Target, a VanZ family protein from a Nitrospirota bacterium (possibly a single domain): MNKKVLYWSATIAYAVLIFLLSSFSGDKTEKLYLFKHSDKLIHLLEYAVLCFLLSKTLSFTLKESVRRYTGLIAIVISLLYAISDEFHQSFVPGRSAEVYDVFADGMGAVLSQIILYIKEVKGDLR

Starting design, a 93-residue minibinder: NKKNKKNKKEKEEEEEEELLQKPVASIYAVQILIVIYLYLAENADEADDDDDDDEKEEIEELMEIVRKRLAAELAKIFYYLKKYIKLMAKKAA

The predicted pose of the binder on its target:
Amino acid sequence: MNKKVLYWSATIAYAVLIFLLSSFSGDKTEKLYLFKHSDKLIHLLEYAVLCFLLSKTLSFTLKESVRRYTGLIAIVISLLYAISDEFHQSFVPGRSAEVYDVFADGMGAVLSQIILYIKEVKGDLR
Amino acid sequence: NKKNKKNKKEKEEEEEEELLQKPVASIYAVQILIVIYLYLAENADEADDDDDDDEKEEIEELMEIVRKRLAAELAKIFYYLKKYIKLMAKKAA
């Protein structure tokens, strides 16, 4: 199985799904929220997964000379995507661009790379 | 005529709400299914590396189930997307 194709496909599909959610959900009702900030948690989780996927995809794609920057590049791309998605939301009826969504997205992206780093350190110590 | 126009607008708003809510569940399902599929693919590779043919076959059976579910949920998303786009195009005209 070609992991490069698999992860590229998954990453693109996941990014498209995030865009679709931003396009369709114009107003989240109280029935959909379990607590006040559940939409921020969803943003964090989505971008943690996206950044993880980007990191894996880049590890199969980038040249060896720059591969050590894979995590940083994944975070930067994730943040750029988050900003572009918030800009897109400003054109969606019933949606507003929120800087706190970008903050939650960024925290998710960073968290994903912290988890990967910890897993790599643990693997090295064994 | 006002009553008829008001009823038509109310019906269109109900159709928009349904079209927006129905694909959302499928989109979240696909997000979860993608993660599950990748997890299974990594485990299948590990089983193959360990020469555990029984475990590899079990994982590949699960991957096929997930793939079929992914196809079904994607079909739902495309169906509602087409209906939503058609409704919005009709509104813009």

The site ran along a mostly hydrophobic helix of the target, from Leu6 to Leu21, and on to Phe24 in a loop, with the target's Lys3 at one end and Glu46 alongside. The binder's first helix lay against this surface, and its second contributed Leu81 and Tyr84. All structures and binding outcomes here were computed, not measured.

The first trial put arginine in place of Tyr28, a first-helix residue that packed against target Leu21 and Ile42. With this mutation, binding was predicted to be comparable. Arginine kept Leu21 and exchanged Ile42 for a salt bridge to target Glu46, perhaps an even trade. The starting design remained the running best.

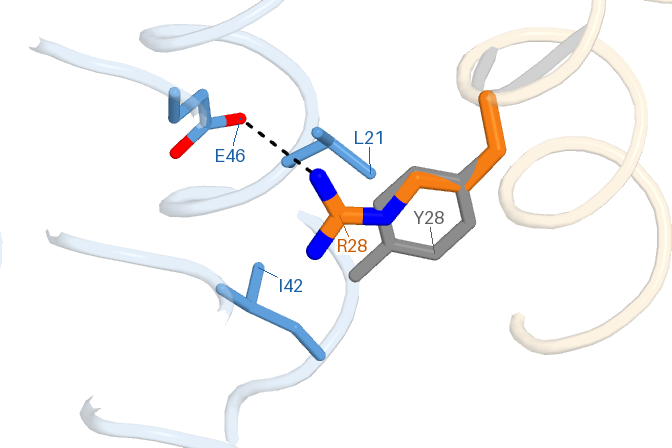
Arginine in place of Tyr28 near target Leu21, Ile42 and Glu46, with the old side chain gray, the new one orange and target residues blue. Throughout, dashed lines are the polar contacts of just the one model drawn; a bond that most other predictions lack is treated as absent in the text.

Trial 2 put tryptophan in place of Gln31, which lay against target Tyr14 and Leu17 and hydrogen-bonded to Glu46. Predicted affinity fell sharply relative to the running best. The variant could not be placed on the target with confidence; a bulky ring was probably a poor substitute for the slim, polar glutamine.

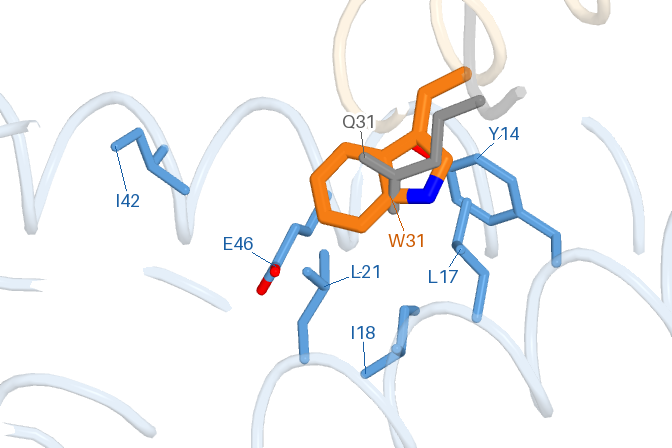
Tryptophan in place of Gln31, among target Tyr14, Leu17 and Glu46.

Trial 3 put asparagine in place of Pro23, which rested on target Phe24. The result was likely a better binder, and it became the running best. Asparagine still met Phe24, while binder Leu20 and Gln21 gained target Lys28 and Leu32, respectively, and binder Ile34 eased off Ala10. Proline lacks a backbone amide hydrogen, so removing it may have regularized the helix.

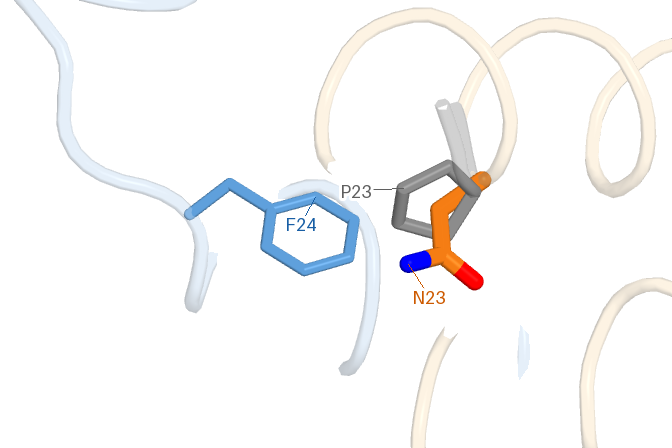
Asparagine in place of Pro23, beside target Phe24.

Trial 4 combined glutamine in place of Ile34, which grazed target Ala10, Ala13, Tyr14 and Leu17, with tyrosine in place of Glu42, which formed a salt bridge to target Lys3 and a hydrogen bond to Tyr7. The computed verdict was greatly reduced binding. Gln34 hydrogen-bonded to the target's Ala10 backbone, but Tyr42 only brushed target Lys119. Losing the glutamate's polar contacts was a plausible cause, though neither mutation was tried alone.

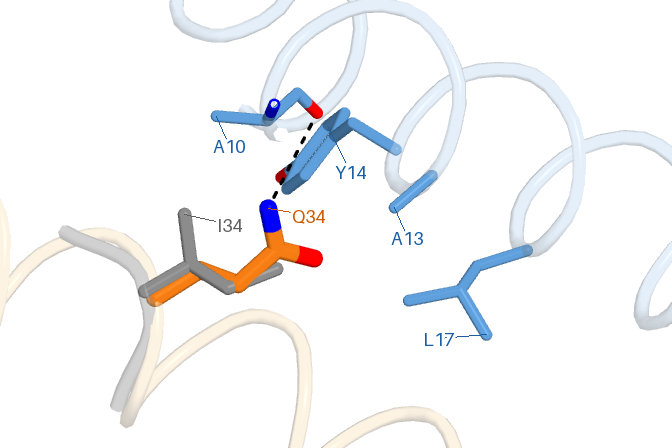
Glutamine in place of Ile34, near target Ala10, Ala13, Tyr14 and Leu17.

Trial 5 put glutamine in place of Met88, a second-helix residue with no lasting target contact. Binding was expected to be similar, and the mutation was not kept. Glutamine also stayed clear of the target, and binder Ile27 lost target Leu20 at no evident cost.

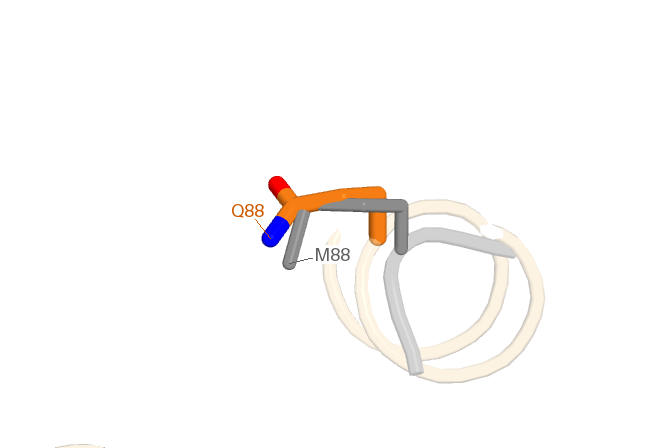
Glutamine in place of Met88, with no target residue close enough to draw.

Trial 6 put valine in place of Leu74, also in the second helix and off the interface. Modelled affinity was maintained, so the running best stood. Valine made no stable target contact either.

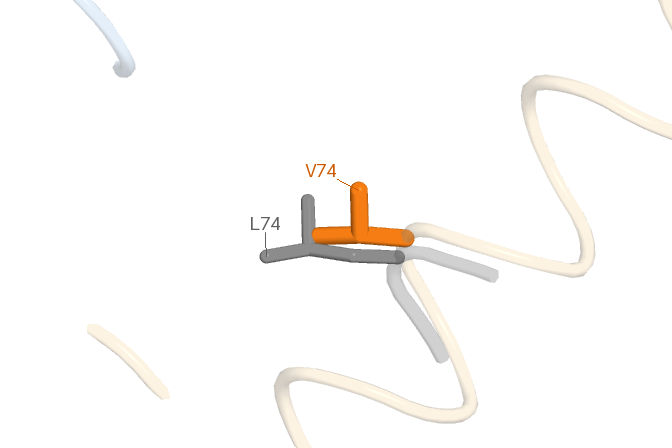
Valine in place of Leu74, with no target residue nearby.

Trial 7 put aspartate in place of Glu17, the salt-bridge partner of target Lys31. This variant was likely on par with the running best and was set aside. Aspartate paired with both target Lys28 and Lys31, but extra ion pairs may be worth little where water competes for the charges.

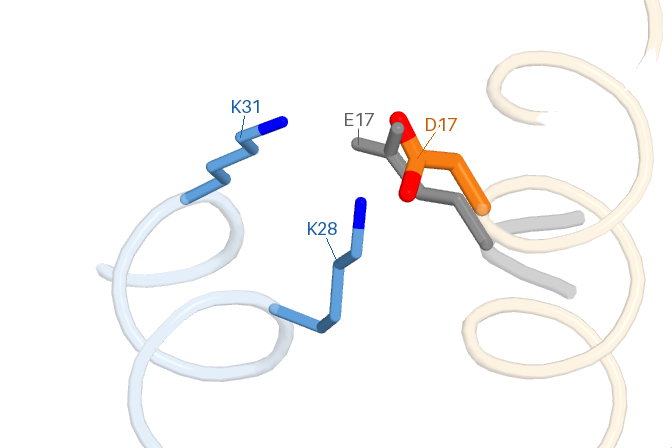
Aspartate in place of Glu17, with target Lys28 and Lys31.

Trial 8 put alanine in place of Leu20, which packed on target Phe24, Lys28 and Thr29. It also had arginine in place of Tyr28, tyrosine in place of Ile34 and leucine in place of Glu42, whose earlier contacts were as described above. The predicted verdict was much weaker binding. Arg28 paired with target Glu46, and Tyr34 hydrogen-bonded to target Ser9 and the Ala10 backbone. However, Ala20 scarcely reached its neighbors, Leu42 offered target Lys3 and Tyr7 only nonpolar contact, and binder Ile27 lost target Leu20 and Phe24. These losses probably outweighed the new bonds.

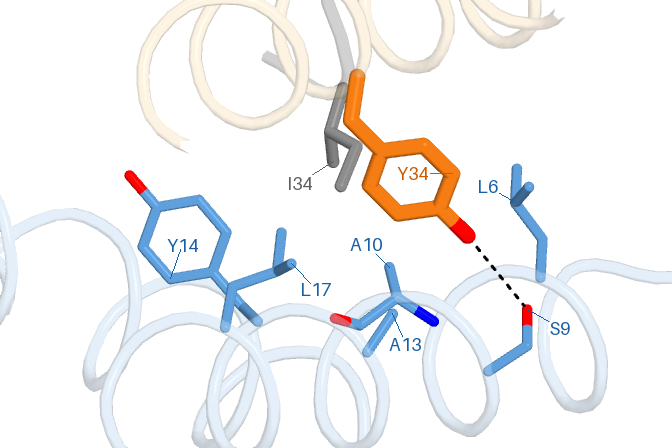
Tyrosine in place of Ile34, near target Ser9, Ala10 and Ala13.

Trial 9 put tryptophan in place of Gln31, now in the Asn23 design, where glutamine still touched target Tyr14 and Leu17 and bonded to Glu46. Binding was predicted to be far poorer. The ring packed against target Tyr14, Leu17, Ile18, Leu21 and Glu46, but the hydrogen bond vanished, and binder Tyr28 and Val35 lost target Ile42 and Val49, respectively. Broader packing apparently could not replace a polar partner for Glu46.

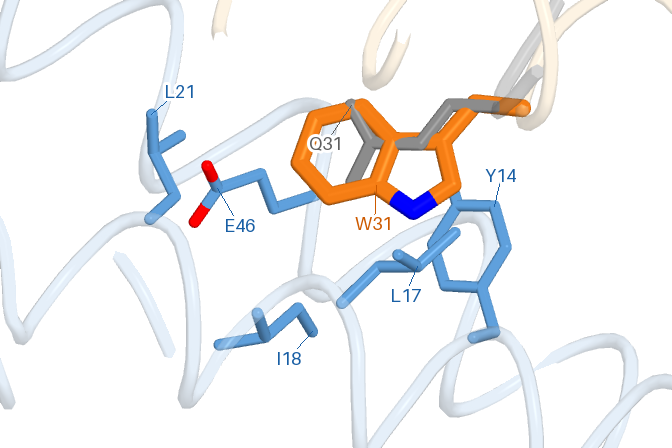
Tryptophan in place of Gln31, among target Tyr14, Leu17, Ile18, Leu21 and Glu46.

Trial 10 introduced aspartate in place of Glu13, which had no regular contact; tyrosine in place of Val24, which met target Leu21, Phe24 and Leu32; arginine in place of Tyr28, which met Leu21 and Ile42; and valine in place of Ala41, which grazed Leu6. Predicted affinity increased, and all four mutations were carried forward. Asp13 brushed target Lys28, Tyr24 packed on Leu21 and Leu32, Arg28 paired with Glu46, and Val41 settled against Leu6. Fuller hydrophobic packing may have helped. Arginine alone had been neutral earlier, and the other mutations were not isolated.

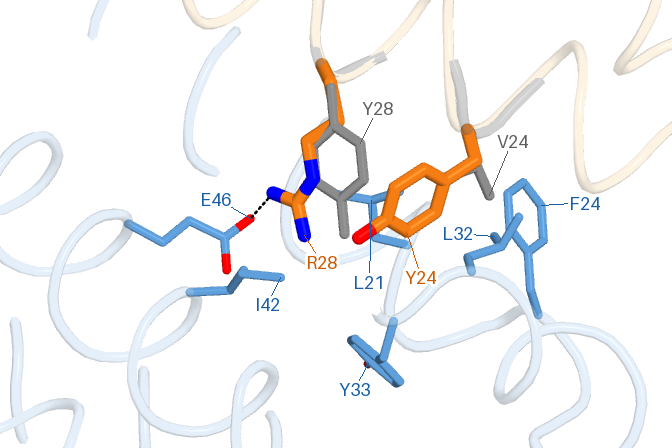
Tyrosine in place of Val24 and arginine in place of Tyr28, near target Leu21, Leu32 and Glu46.

Trial 11 had alanine in place of Asp13, which brushed target Lys28; glutamine in place of Leu20, which lay on Phe24 and Lys28; glutamine in place of Leu38, which lay on Leu6 and Tyr7; and phenylalanine in place of Tyr84, which met Phe24. This was likely a far poorer binder than the running best. Ala13 and Phe84 made no lasting contact, Gln20 lost target Phe24, and both Gln38 and binder Tyr37 came off target Leu6. Polar amides probably suited these greasy patches less than leucines did.

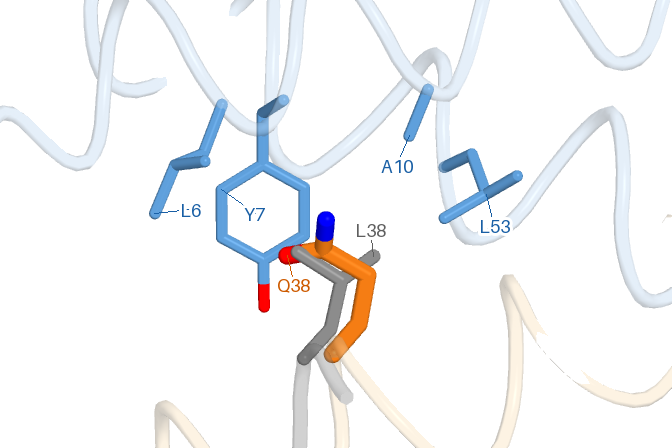
Glutamine in place of Leu38, near target Leu6, Tyr7 and Ala10.

Trial 12 put glutamine in place of Asn23, which touched target Phe24; leucine in place of Arg28, which met Leu21 and Glu46; glutamate in place of Leu38, which covered Leu6 and Tyr7; and tyrosine in place of Glu42, the partner of Lys3 and Tyr7. The modelled verdict was severely reduced binding. No reliable pose emerged, so the cause was uncertain, but the mutations removed salt-bridging groups and put a charge at a hydrophobic contact.

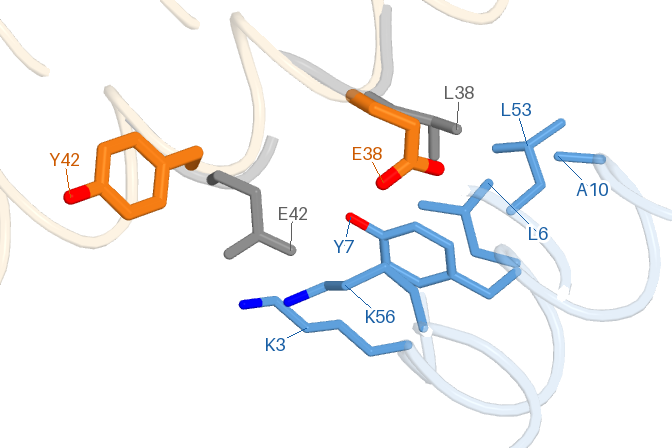
Glutamate in place of Leu38 and tyrosine in place of Glu42, laid onto the earlier design's pose near target Lys3, Leu6 and Tyr7.

Trial 13 paired valine in place of Leu20, which packed on target Phe24 and Lys28, with leucine in place of Ile77, a second-helix residue grazing target Leu17. With both, binding was expected to be better, and this became the running best. Each new side chain kept its predecessor's contacts, so the contacts did not explain the gain.

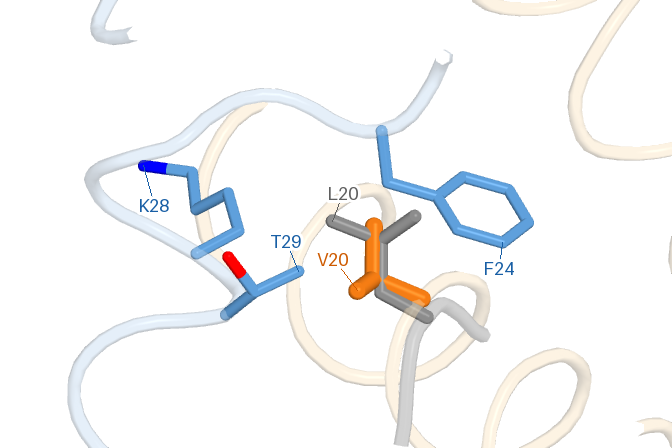
Valine in place of Leu20, near target Phe24, Lys28 and Thr29.

Trial 14 put isoleucine in place of Gln31, still against target Tyr14 and Leu17 and bonded to Glu46, and glutamate in place of Asp45, which paired with target Lys3. Computed affinity dropped steeply. Glu45 kept its salt bridge and Ile31 its packing, but target Glu46 lost both the hydrogen bond and its salt bridge to binder Arg28. Together with the tryptophan trials, this pointed to position 31 as the likelier cause.

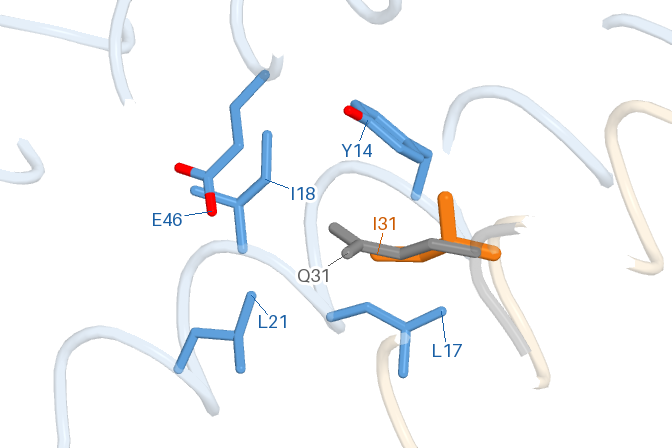
Isoleucine in place of Gln31, near target Tyr14, Leu17 and Glu46.

Trial 15 put isoleucine in place of Tyr24, which met target Leu21 and Leu32, and methionine in place of Val30, which met Leu17. The variant was likely level with the running best and was not adopted. Ile24 additionally reached target Phe24 and Thr29, and Met30 stayed on Leu17, suggesting that these positions tolerated different hydrophobic shapes.

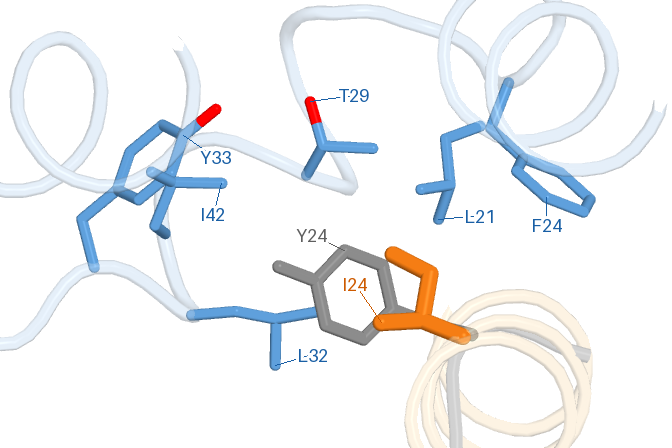
Isoleucine in place of Tyr24, among target Leu21, Phe24, Thr29 and Leu32.

Trial 16 put glycine in place of Asn1, at the binder's terminus and without steady target contact. The predicted verdict was essentially unchanged binding, and the running best stood. Glycine likewise stayed off the target.

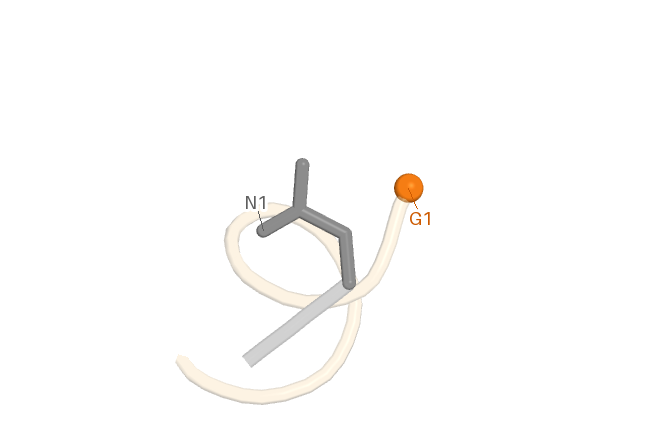
Glycine in place of Asn1, with no target residue in range.

Trial 17 had lysine in place of Arg28, which paired with target Glu46; leucine in place of Glu42, which bonded to Lys3 and Tyr7; tyrosine in place of Leu77, which grazed Leu17; and phenylalanine in place of Leu81, which packed on Leu20. Binding was predicted to be much poorer. The binder's Lys28 and Phe81 held no contact, while Leu42 and Tyr77 only skimmed target Tyr7 and Leu20, respectively. The lost salt bridges and packing may all have contributed.

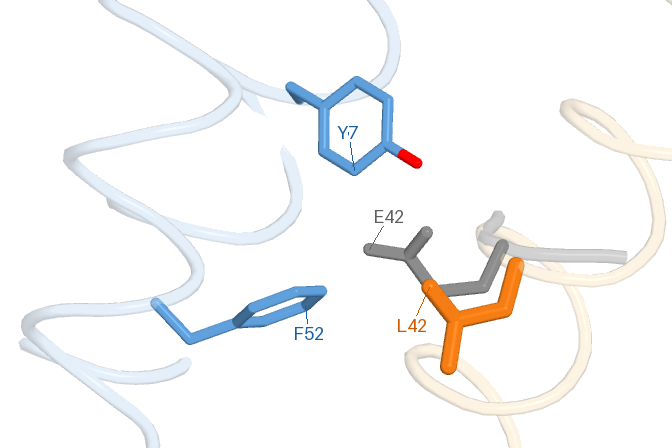
Leucine in place of Glu42 near target Tyr7 and Phe52, with the old binder laid onto the new pose.

The overall best was the design from trial 13: NKKNKKNKKEKEDEEEEELVQKNYASIRAVQILIVIYLYLVENADEADDDDDDDEKEEIEELMEIVRKRLAAELAKLFYYLKKYIKLMAKKAA

It differed from the start at Asp13, Val20, Asn23, Tyr24, Arg28, Val41 and Leu77. Its interface was modelled confidently, and it was predicted to bind far better.

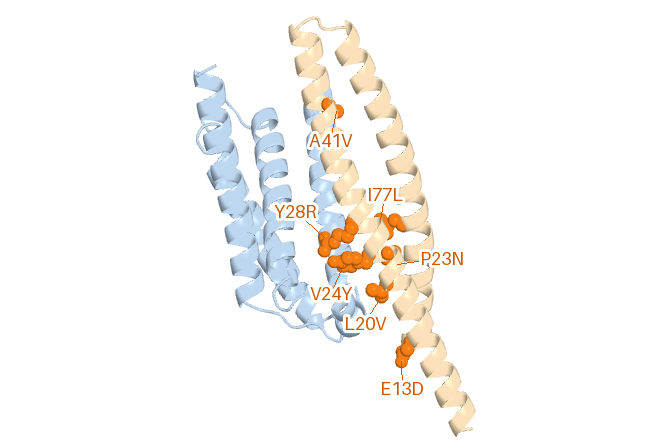
The final complex, with the target pale blue, the binder pale orange and side chains that differ from the start as orange spheres.

The predictions favored a helix with a hydrophobic face and well-placed polar partners. Binder Val20, Tyr24, Ile27 and Val30, helped by Leu81 and Tyr84, covered the target's Leu17, Leu20, Leu21, Phe24 and Leu32. Binder Tyr37, Leu38 and Val41 covered target Leu6. At position 23, asparagine was preferred to proline.

Among the polar contacts, the predictions most clearly favored binder Gln31 facing target Glu46, with Arg28 a compatible second partner. They also favored acidic residues at binder positions 42 and 45 facing target Lys3, although every variant that lost Glu42 carried other mutations too. They argued against bulky or nonpolar replacements for Gln31 and, less directly, against losing the charge at 42, polar residues at 20 or 38, and alanine at 20. Neither mutations away from the interface nor extra contacts alone were enough to improve predicted binding.